A minibinder against an Ig-like domain of human immunoglobulin superfamily member 10

The starting design is a helical minibinder of 91 residues. It lays its second and third helices against the strands and an adjoining loop of its target, an Ig-like C2-type domain of human immunoglobulin superfamily member 10. All structures here are computer models, and all outcomes are predicted from them rather than measured.

Target sequence: PRIRQSNKTNKRIKAGDTAVLDCEVTGDPKPKIFWLLPSNDMISFSIDRYTFHANGSLTINKVKLLDSGEYVCVARNPSGDDTKMYKLD

Starting design: NAPNLSERERRREIREVAEEVVRRNEEALEREGFSRRNFGREANRFINEAARTFRRRYGRPPSQYRFMADVFDVVEELMEALLERIERARQ

A model of the two together, with the target as the first chain:
């Protein structure tokens, strides 16, 4: 699969605001998509302050200082993997 | 014990850990009403549990996203099989 890459992957978000991390994916068969948090925990389902969208994007509501770090979108299908990394500050 | 597991050995150990995690939670899942509706939530939870268990036992793999994708594939497979068995038994 292929994730659309971008030059703007450093996100500076104020505490209390909402961060939206885009993960636009193409590929056949349709890829699985998940996110890795800075803790290396996986998000593939909406939980707590995280909204996992059908298109693969991740929304982080009411950002806290502890949310800072690297977020990685991972797309996988039988042909392989692709990743896109954001740094949230 | 080894951060130097080969890729084949790592995949084998991932499956063993995932099987252990799903097996020890099987009765609770049945009791709590595991279904298609909550599959995503439960799968996400057990993927993270299996990953944490693997890391504790064998150390951190060199590629986290490849590792997590492998764990995801195996846990999802096992939980699909479990759901099918549970649904059959509910008939």
């Amino acid at each position: 699969p292929r994730i659309r890459q971008s030059n703007k992957t450093n996100k500076r978000i104020k505490a209390g605001d909402t961060a939206v991390l885009d993960c636009e994916v193409t590929g056949d068969p349709k890829p699985k998509i998940f996110w890795l948090l800075p803790s290396n925990d996986m998000i593939s389902f909406s939980i707590d302050r995280y909204t996992f969208h059908a298109n693969g994007s991740l929304t982080i509501n009411k950002v806290k200082l502890l949310d800072s770090g690297e977020y990685v979108c991972v797309a996988r299908n039988p042909s392989g993997d692709d990743t896109k990394m954001y740094k949230l500050d | 014990n080894a951060p130097n597991l080969s890729e084949r050995e790592r995949r084998r150990e991932i499956r063993e850990v995932a099987e252990e995690v799903v097996r020890r939670n099987e009765e609770a899942l049945e009791r709590e009403g595991f279904s298609r509706r909550n599959f995503g939530r439960e799968a996400n939870r057990f993927i993270n549990e299996a990953a944490r268990t693997f890391r504790r036992r064998y150390g951190r793999p060199p590629s986290q996203y490849r590792f997590m994708a492998d764990v995801f594939d195996v846990v999802e497979e096992l939980m699909e099989a479990l759901l099918e068995r549970i649904e059959r038994a509910r008939q």

Helix 2 follows the target segment from N40 to F45. Binder N44, N48 and R55 hydrogen-bond to its backbone, binder R41 and I47 rest on target F45 and M42 respectively, and binder R52 pairs with target D41. Helix 3 sets Y65, M68, A69 and F72 on a largely nonpolar patch around target F34, L36, M42 and V74. Beside it, binder D70, D73 and E76 form salt bridges with the target's basic K32 and R76.

Each variant makes replacements in the best binder so far, called the reference, and is compared with it. The starting design is the first reference.

1. G40→R + N44→K + R60→H + A69→Q. Binder G40 grazes target F45 and binder R60 grazes target N40. N44 hydrogen-bonds to target M42 and S44, and A69 lies against target F34 and R76. The variant ranks far worse and is dropped. It has no reliably modelled placement, so new contacts cannot be read. Longer side chains may crowd the interface, but no single replacement can be blamed.

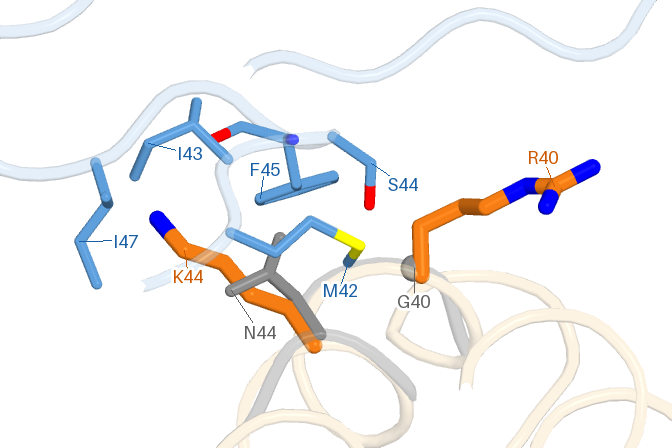
N44→K and G40→R, laid onto the reference pose near target M42, S44 and F45, with old side chains gray, new ones orange and target residues blue. These views use one predicted model apiece and draw its polar contacts as dashes; the text follows the consensus of the predictions, so the two can differ.

2. F46→I + Y65→W. F46, on helix 2, has no lasting contact with the target, while Y65, on helix 3, rests on target V74 and T83. The result is a predicted gain, and the variant becomes the reference. W65 keeps those contacts and reaches target D81. Elsewhere, binder N44 settles against target M42, and the backbone of binder A69 gains a hydrogen bond to target R76. The broader indole ring plausibly covers the strands better, although F46→I may contribute.

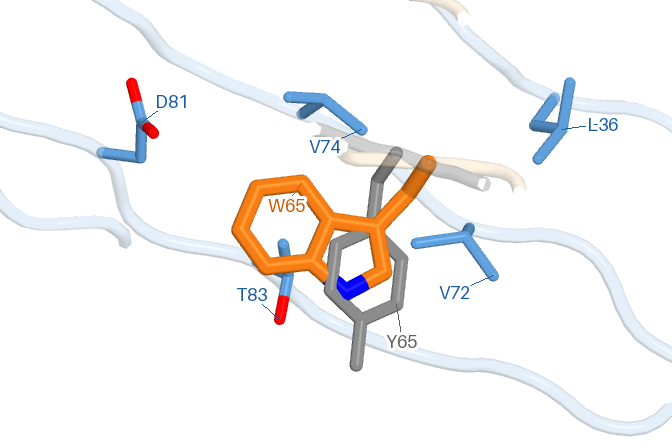
Y65→W beside target V74, D81 and T83.

3. N48→F + F72→L. N48 touches target D41 and M42 and hydrogen-bonds to the M42 backbone, while F72 leans on target K32 and M42. A large predicted loss follows, and the reference stands. The models settle on no dependable arrangement. Phenylalanine cannot supply the amide's hydrogen bond and leucine offers less surface than a ring, so either change could be responsible.

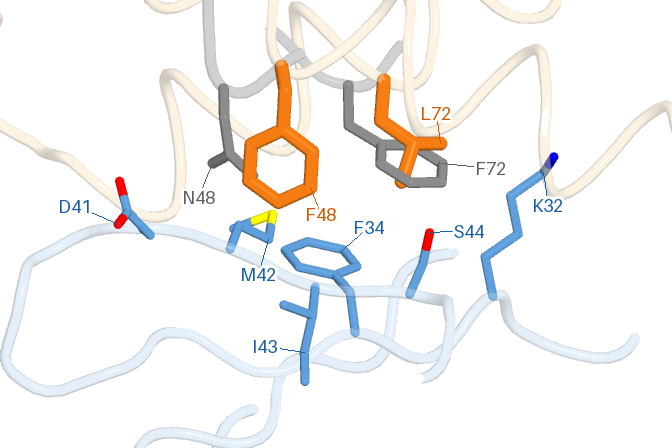
N48→F and F72→L with target K32, F34, D41 and M42.

4. M68→V. This helix 3 methionine sits on target F34, L36 and M42. Valine outperforms it in silico and is carried forward. It touches the same residues, while binder N44 loses its contacts with target M42 and binder N48 leaves target D41. A compact, less flexible side chain may cost less to hold in place, but the contacts themselves do not explain the gain.

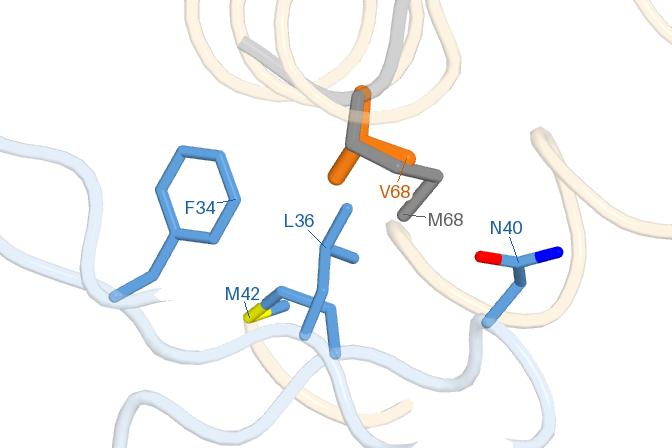
M68→V against target F34, L36 and M42.

5. L5→M. L5 lies in a loop near the binder's amino terminus and does not steadily engage the target. The ranking is essentially unchanged, so leucine stays. Methionine finds no partner either, which probably explains why the exchange matters so little.

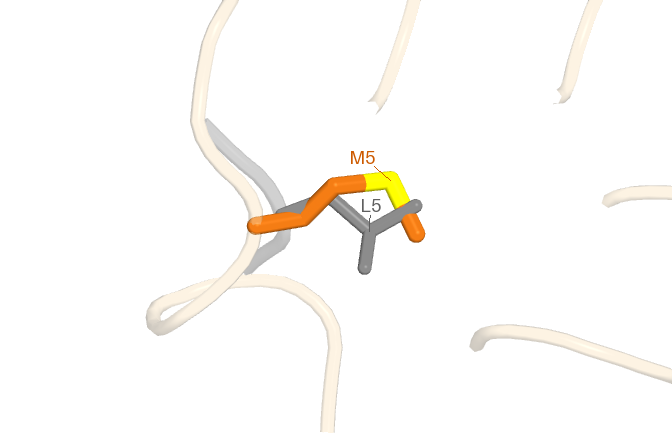
L5→M, with no target residue near enough to draw.

6. W65→R. The tryptophan covers target V74, D81 and T83. This variant ranks worse, and W65 is retained. Arginine lies along target L36, V72, V74 and T83 without forming a salt bridge to D81, and binder N44 gains a hydrogen bond to the backbone of target F45. A flexible, charged chain is probably a poorer match than a flat ring for this mostly nonpolar surface.

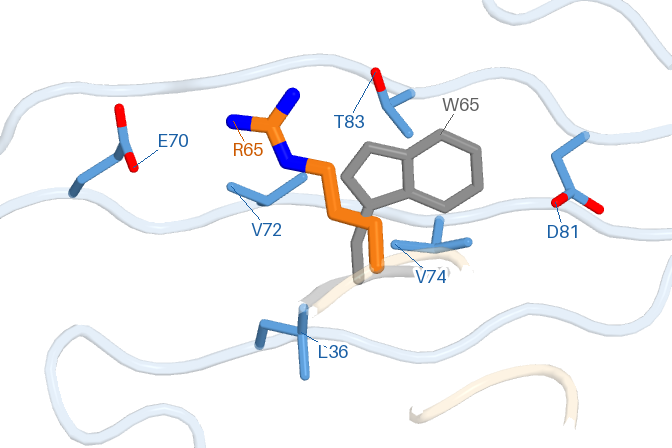
W65→R among target L36, V72, V74, D81 and T83.

7. E16→R. E16 belongs to helix 1 and has no regular partner on the target. Neither gain nor loss is predicted, and the replacement is not kept. Arginine also stays out of contact, so the charge reversal seems too remote to matter.

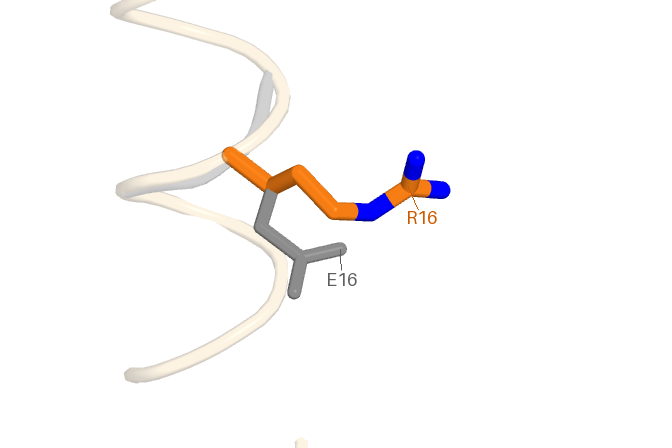
E16→R, with no target residue within drawing range.

8. R41→Y + N44→H + W65→T + D73→M. R41 and N44 touch target F45, and N44 also hydrogen-bonds to target S44. W65 covers target V74, D81 and T83, and D73 pairs with target K32 and R76. The combination underperforms in silico by a wide margin and is discarded. Y41 still meets target F45, and H44 contacts target M42, I43, F45 and I47 while bonding to the S44 backbone. T65 touches target L36, V72, V74 and T83, M73 loses steady contact, and binder F72 leaves target K32. Losing the indole and the salt bridges may outweigh the histidine's wider reach, though the effects cannot be separated.

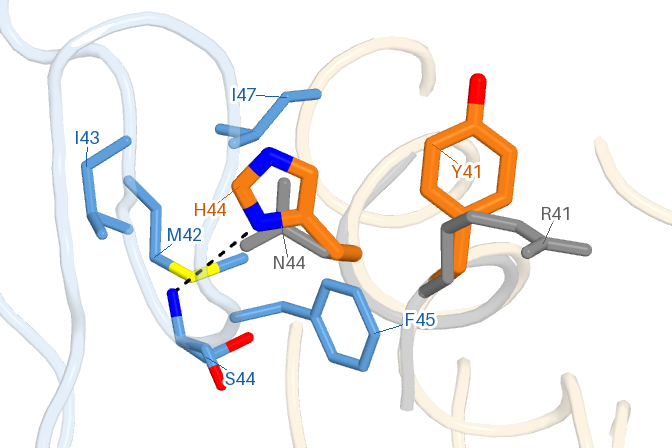
N44→H and R41→Y near target M42, I43, S44, F45 and I47.

9. D73→Q. The aspartate, on helix 3, forms salt bridges with target K32 and R76. The variant ranks about level with the reference, which is kept. Glutamine hydrogen-bonds to target R76, binder E76 gains packing against target K32, and binder A69 loses its packing against R76. A charge at 73 appears dispensable, perhaps because other binder acids lie nearby.

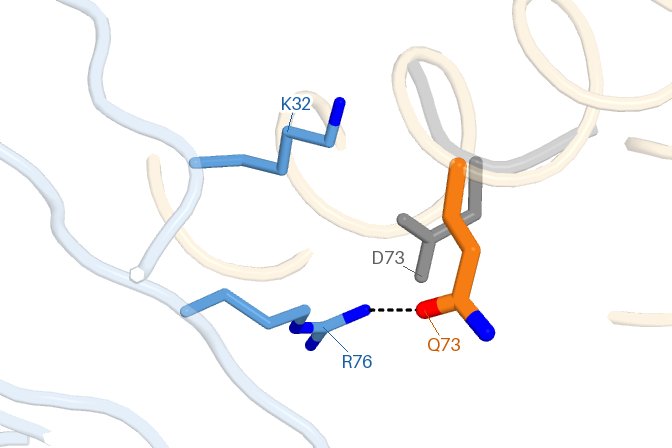
D73→Q with target K32 and R76.

10. A69→T. The alanine fits against target F34 and R76, with its backbone hydrogen-bonded to R76. Threonine brings a predicted loss and is not adopted. It touches the same residues, but the backbone bond disappears. Binder D70 also loses its salt bridge to target R76, and binder F72 and D73 part from target K32. The branched side chain probably needs more room than is available, disturbing its neighbors along helix 3.

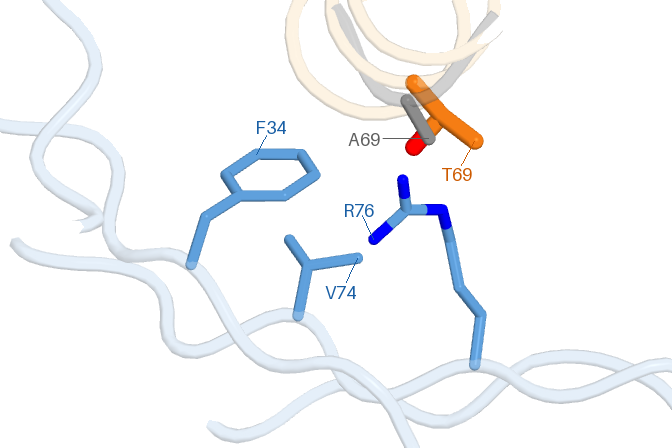
A69→T facing target F34, V74 and R76.

11. D73→E. In the reference, D73 pairs with target K32 and R76. The prediction hardly moves, and aspartate remains. Glutamate pairs with R76 only, and binder A69 no longer presses against that arginine. As with glutamine, the link from position 73 to target K32 seems to add little.

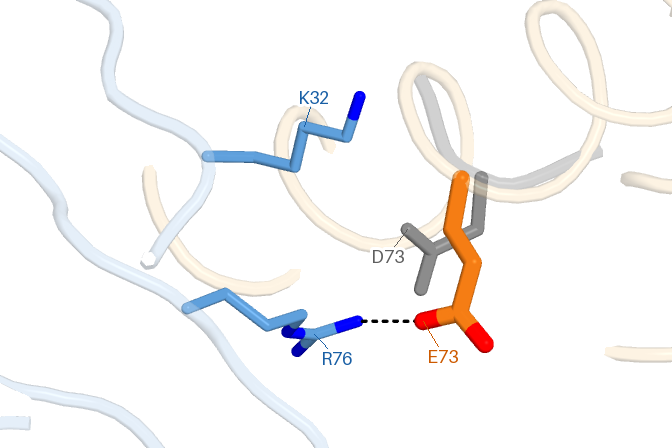
D73→E beside target K32 and R76.

12. E27→A + N44→V. E27, on helix 1, has no consistent target contact. N44 touches target F45 and hydrogen-bonds to the backbone and side chain of target S44. The pair ranks worse and is set aside. A27 remains out of contact, while V44 lies on target M42 and F45 without hydrogen bonds, and the packing of binder N48 shifts from target M42 to D41. The lost bonds to the target loop are the likelier cause, although E27→A is not tested alone.

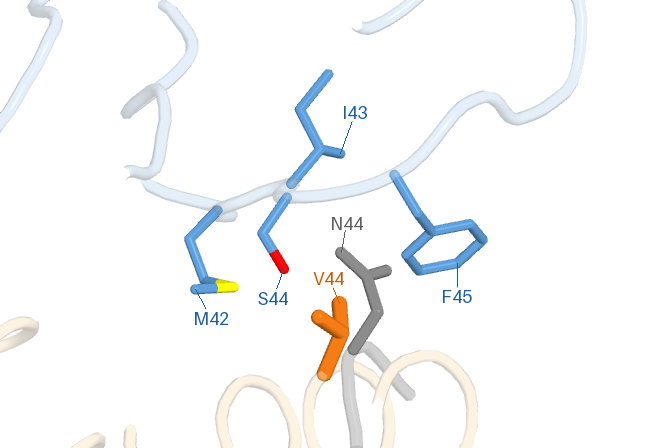
N44→V next to target M42, S44 and F45.

13. N48→I + F72→Y. N48 rests on target M42 and hydrogen-bonds to its backbone, and F72 spans target K32, F34 and M42. The variant underperforms in silico, leaving the reference in place. Y72 keeps the ring's contacts, and I48 still touches target M42, now joined by binder N44, but the hydrogen bond from position 48 is gone. That loss is a plausible cause, though the added tyrosine hydroxyl may also carry a cost.

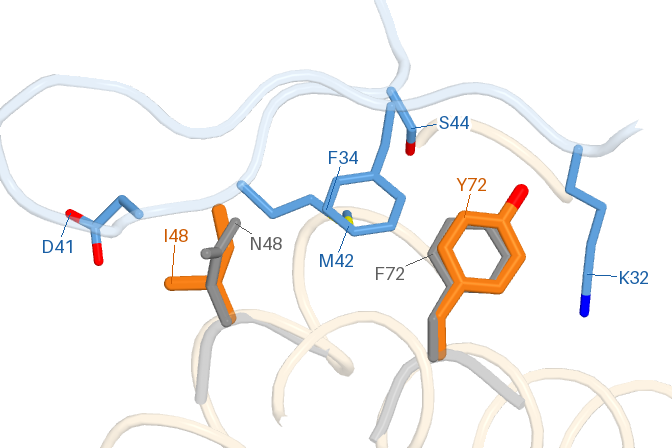
N48→I and F72→Y around target K32, F34 and M42.

14. R10→Y + N44→Q + A51→G + V68→M. R10 and A51 make no persistent target contact. N44 bonds to target S44 and touches target F45, and V68 sits on target F34, L36 and M42. Together the replacements yield a predicted gain, and all enter the reference. Q44 lies against target I43 and F45 and hydrogen-bonds to the backbone of target S44 and F45. Y10 and G51 stay out of contact, and M68 meets the same residues as valine. The packing of binder N48 moves from target M42 to D41, and binder R55 loses its bond to target N40. The longer amide may fit the loop better, but its share is not isolated. Since valine ranks better in variant 4, the return of methionine need not be helping.

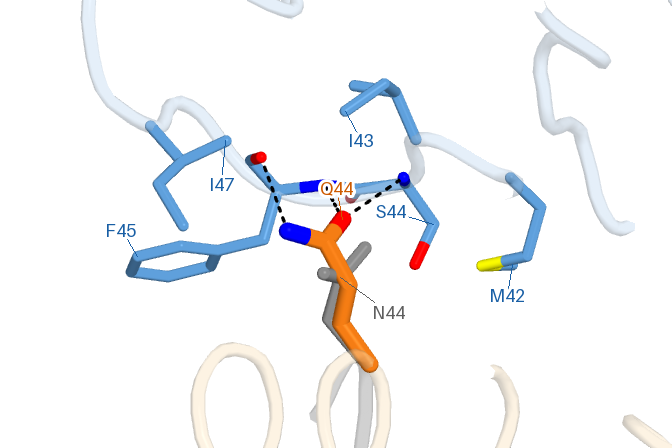
N44→Q alongside target I43, S44 and F45.

15. R41→E + Q44→N + N48→E + E76→K. R41 rests on target F45, Q44 and N48 bond to the target backbone between M42 and F45, and E76 pairs with target K32. The predicted loss is large, and the reference is unchanged. No trustworthy placement emerges. Repulsion is a reasonable guess, since E48 would lie near target D41 and K76 near target K32, but the other replacements may share the blame.

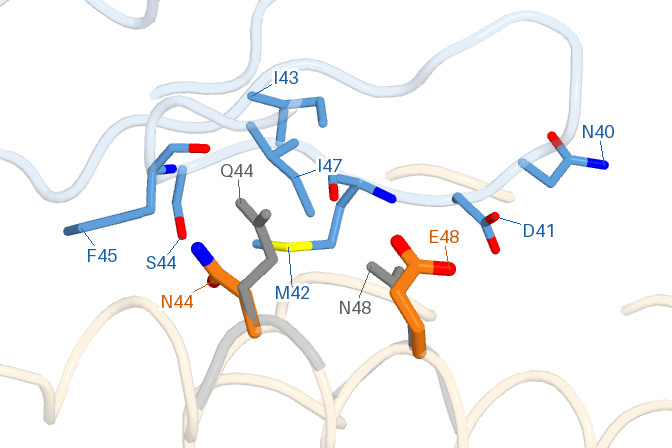
Q44→N and N48→E, laid onto the reference pose near target D41, M42, S44 and F45.

16. R60→K + A69→Q. R60, in a binder loop, only brushes target N40. A69 fits against target F34 and R76 and bonds to R76 through its backbone. The variant ranks far worse and is not kept. K60 is as marginal as the arginine. Q69 touches target F34, V74 and R76 and hydrogen-bonds to target D81, but its backbone bond is absent. Binder D70 loses its salt bridge to target R76, and binder F72 comes away from target K32 and F34. The resemblance to A69→T suggests that bulk at 69 costs more than its new contacts repay.

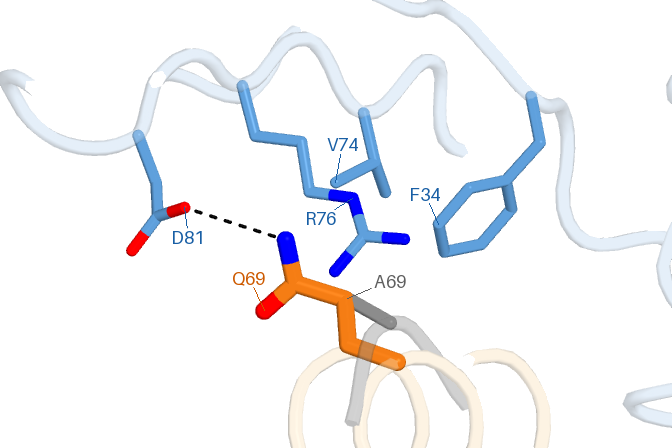
A69→Q among target F34, V74, R76 and D81.

The best design is variant 14, which ranks far better than the start and has a confidently modelled interface. Its net replacements are R10→Y + N44→Q + F46→I + A51→G + Y65→W, with position 68 back at methionine.

Final design: NAPNLSEREYRREIREVAEEVVRRNEEALEREGFSRRNFGREAQRIINEAGRTFRRRYGRPPSQWRFMADVFDVVEELMEALLERIERARQ

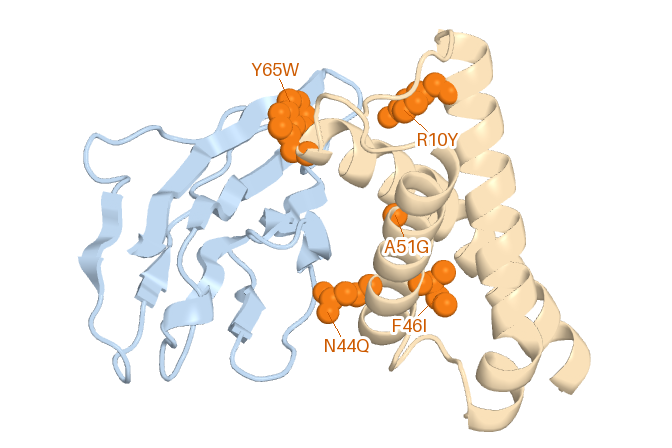
The final complex, with the target pale blue, the binder pale orange and side chains that differ from the start as orange spheres.

The predictions favor a binder that hydrogen-bonds to the target backbone from M42 to F45 and covers the nonpolar strands beside it. On helix 2, this means neutral amides at 44 and 48, glutamine and asparagine in the best design. Variants with nonpolar or charged residues there all rank worse, though each also carries other replacements.

On helix 3, they favor a broad aromatic such as tryptophan at 65, a nonpolar residue at 68 (valine ranks above methionine when compared alone), and a small alanine at 69. Phenylalanine remains at 72, although its alternatives are tested only alongside changes at 48. Acids at binder 70 and 76 complement target R76 and K32 in the models, while position 73 accepts aspartate, glutamate or glutamine. The changes to avoid are added bulk at 69, loss of the ring at 65, loss of the helix 2 amides and, more tentatively, like charges facing target D41 or K32.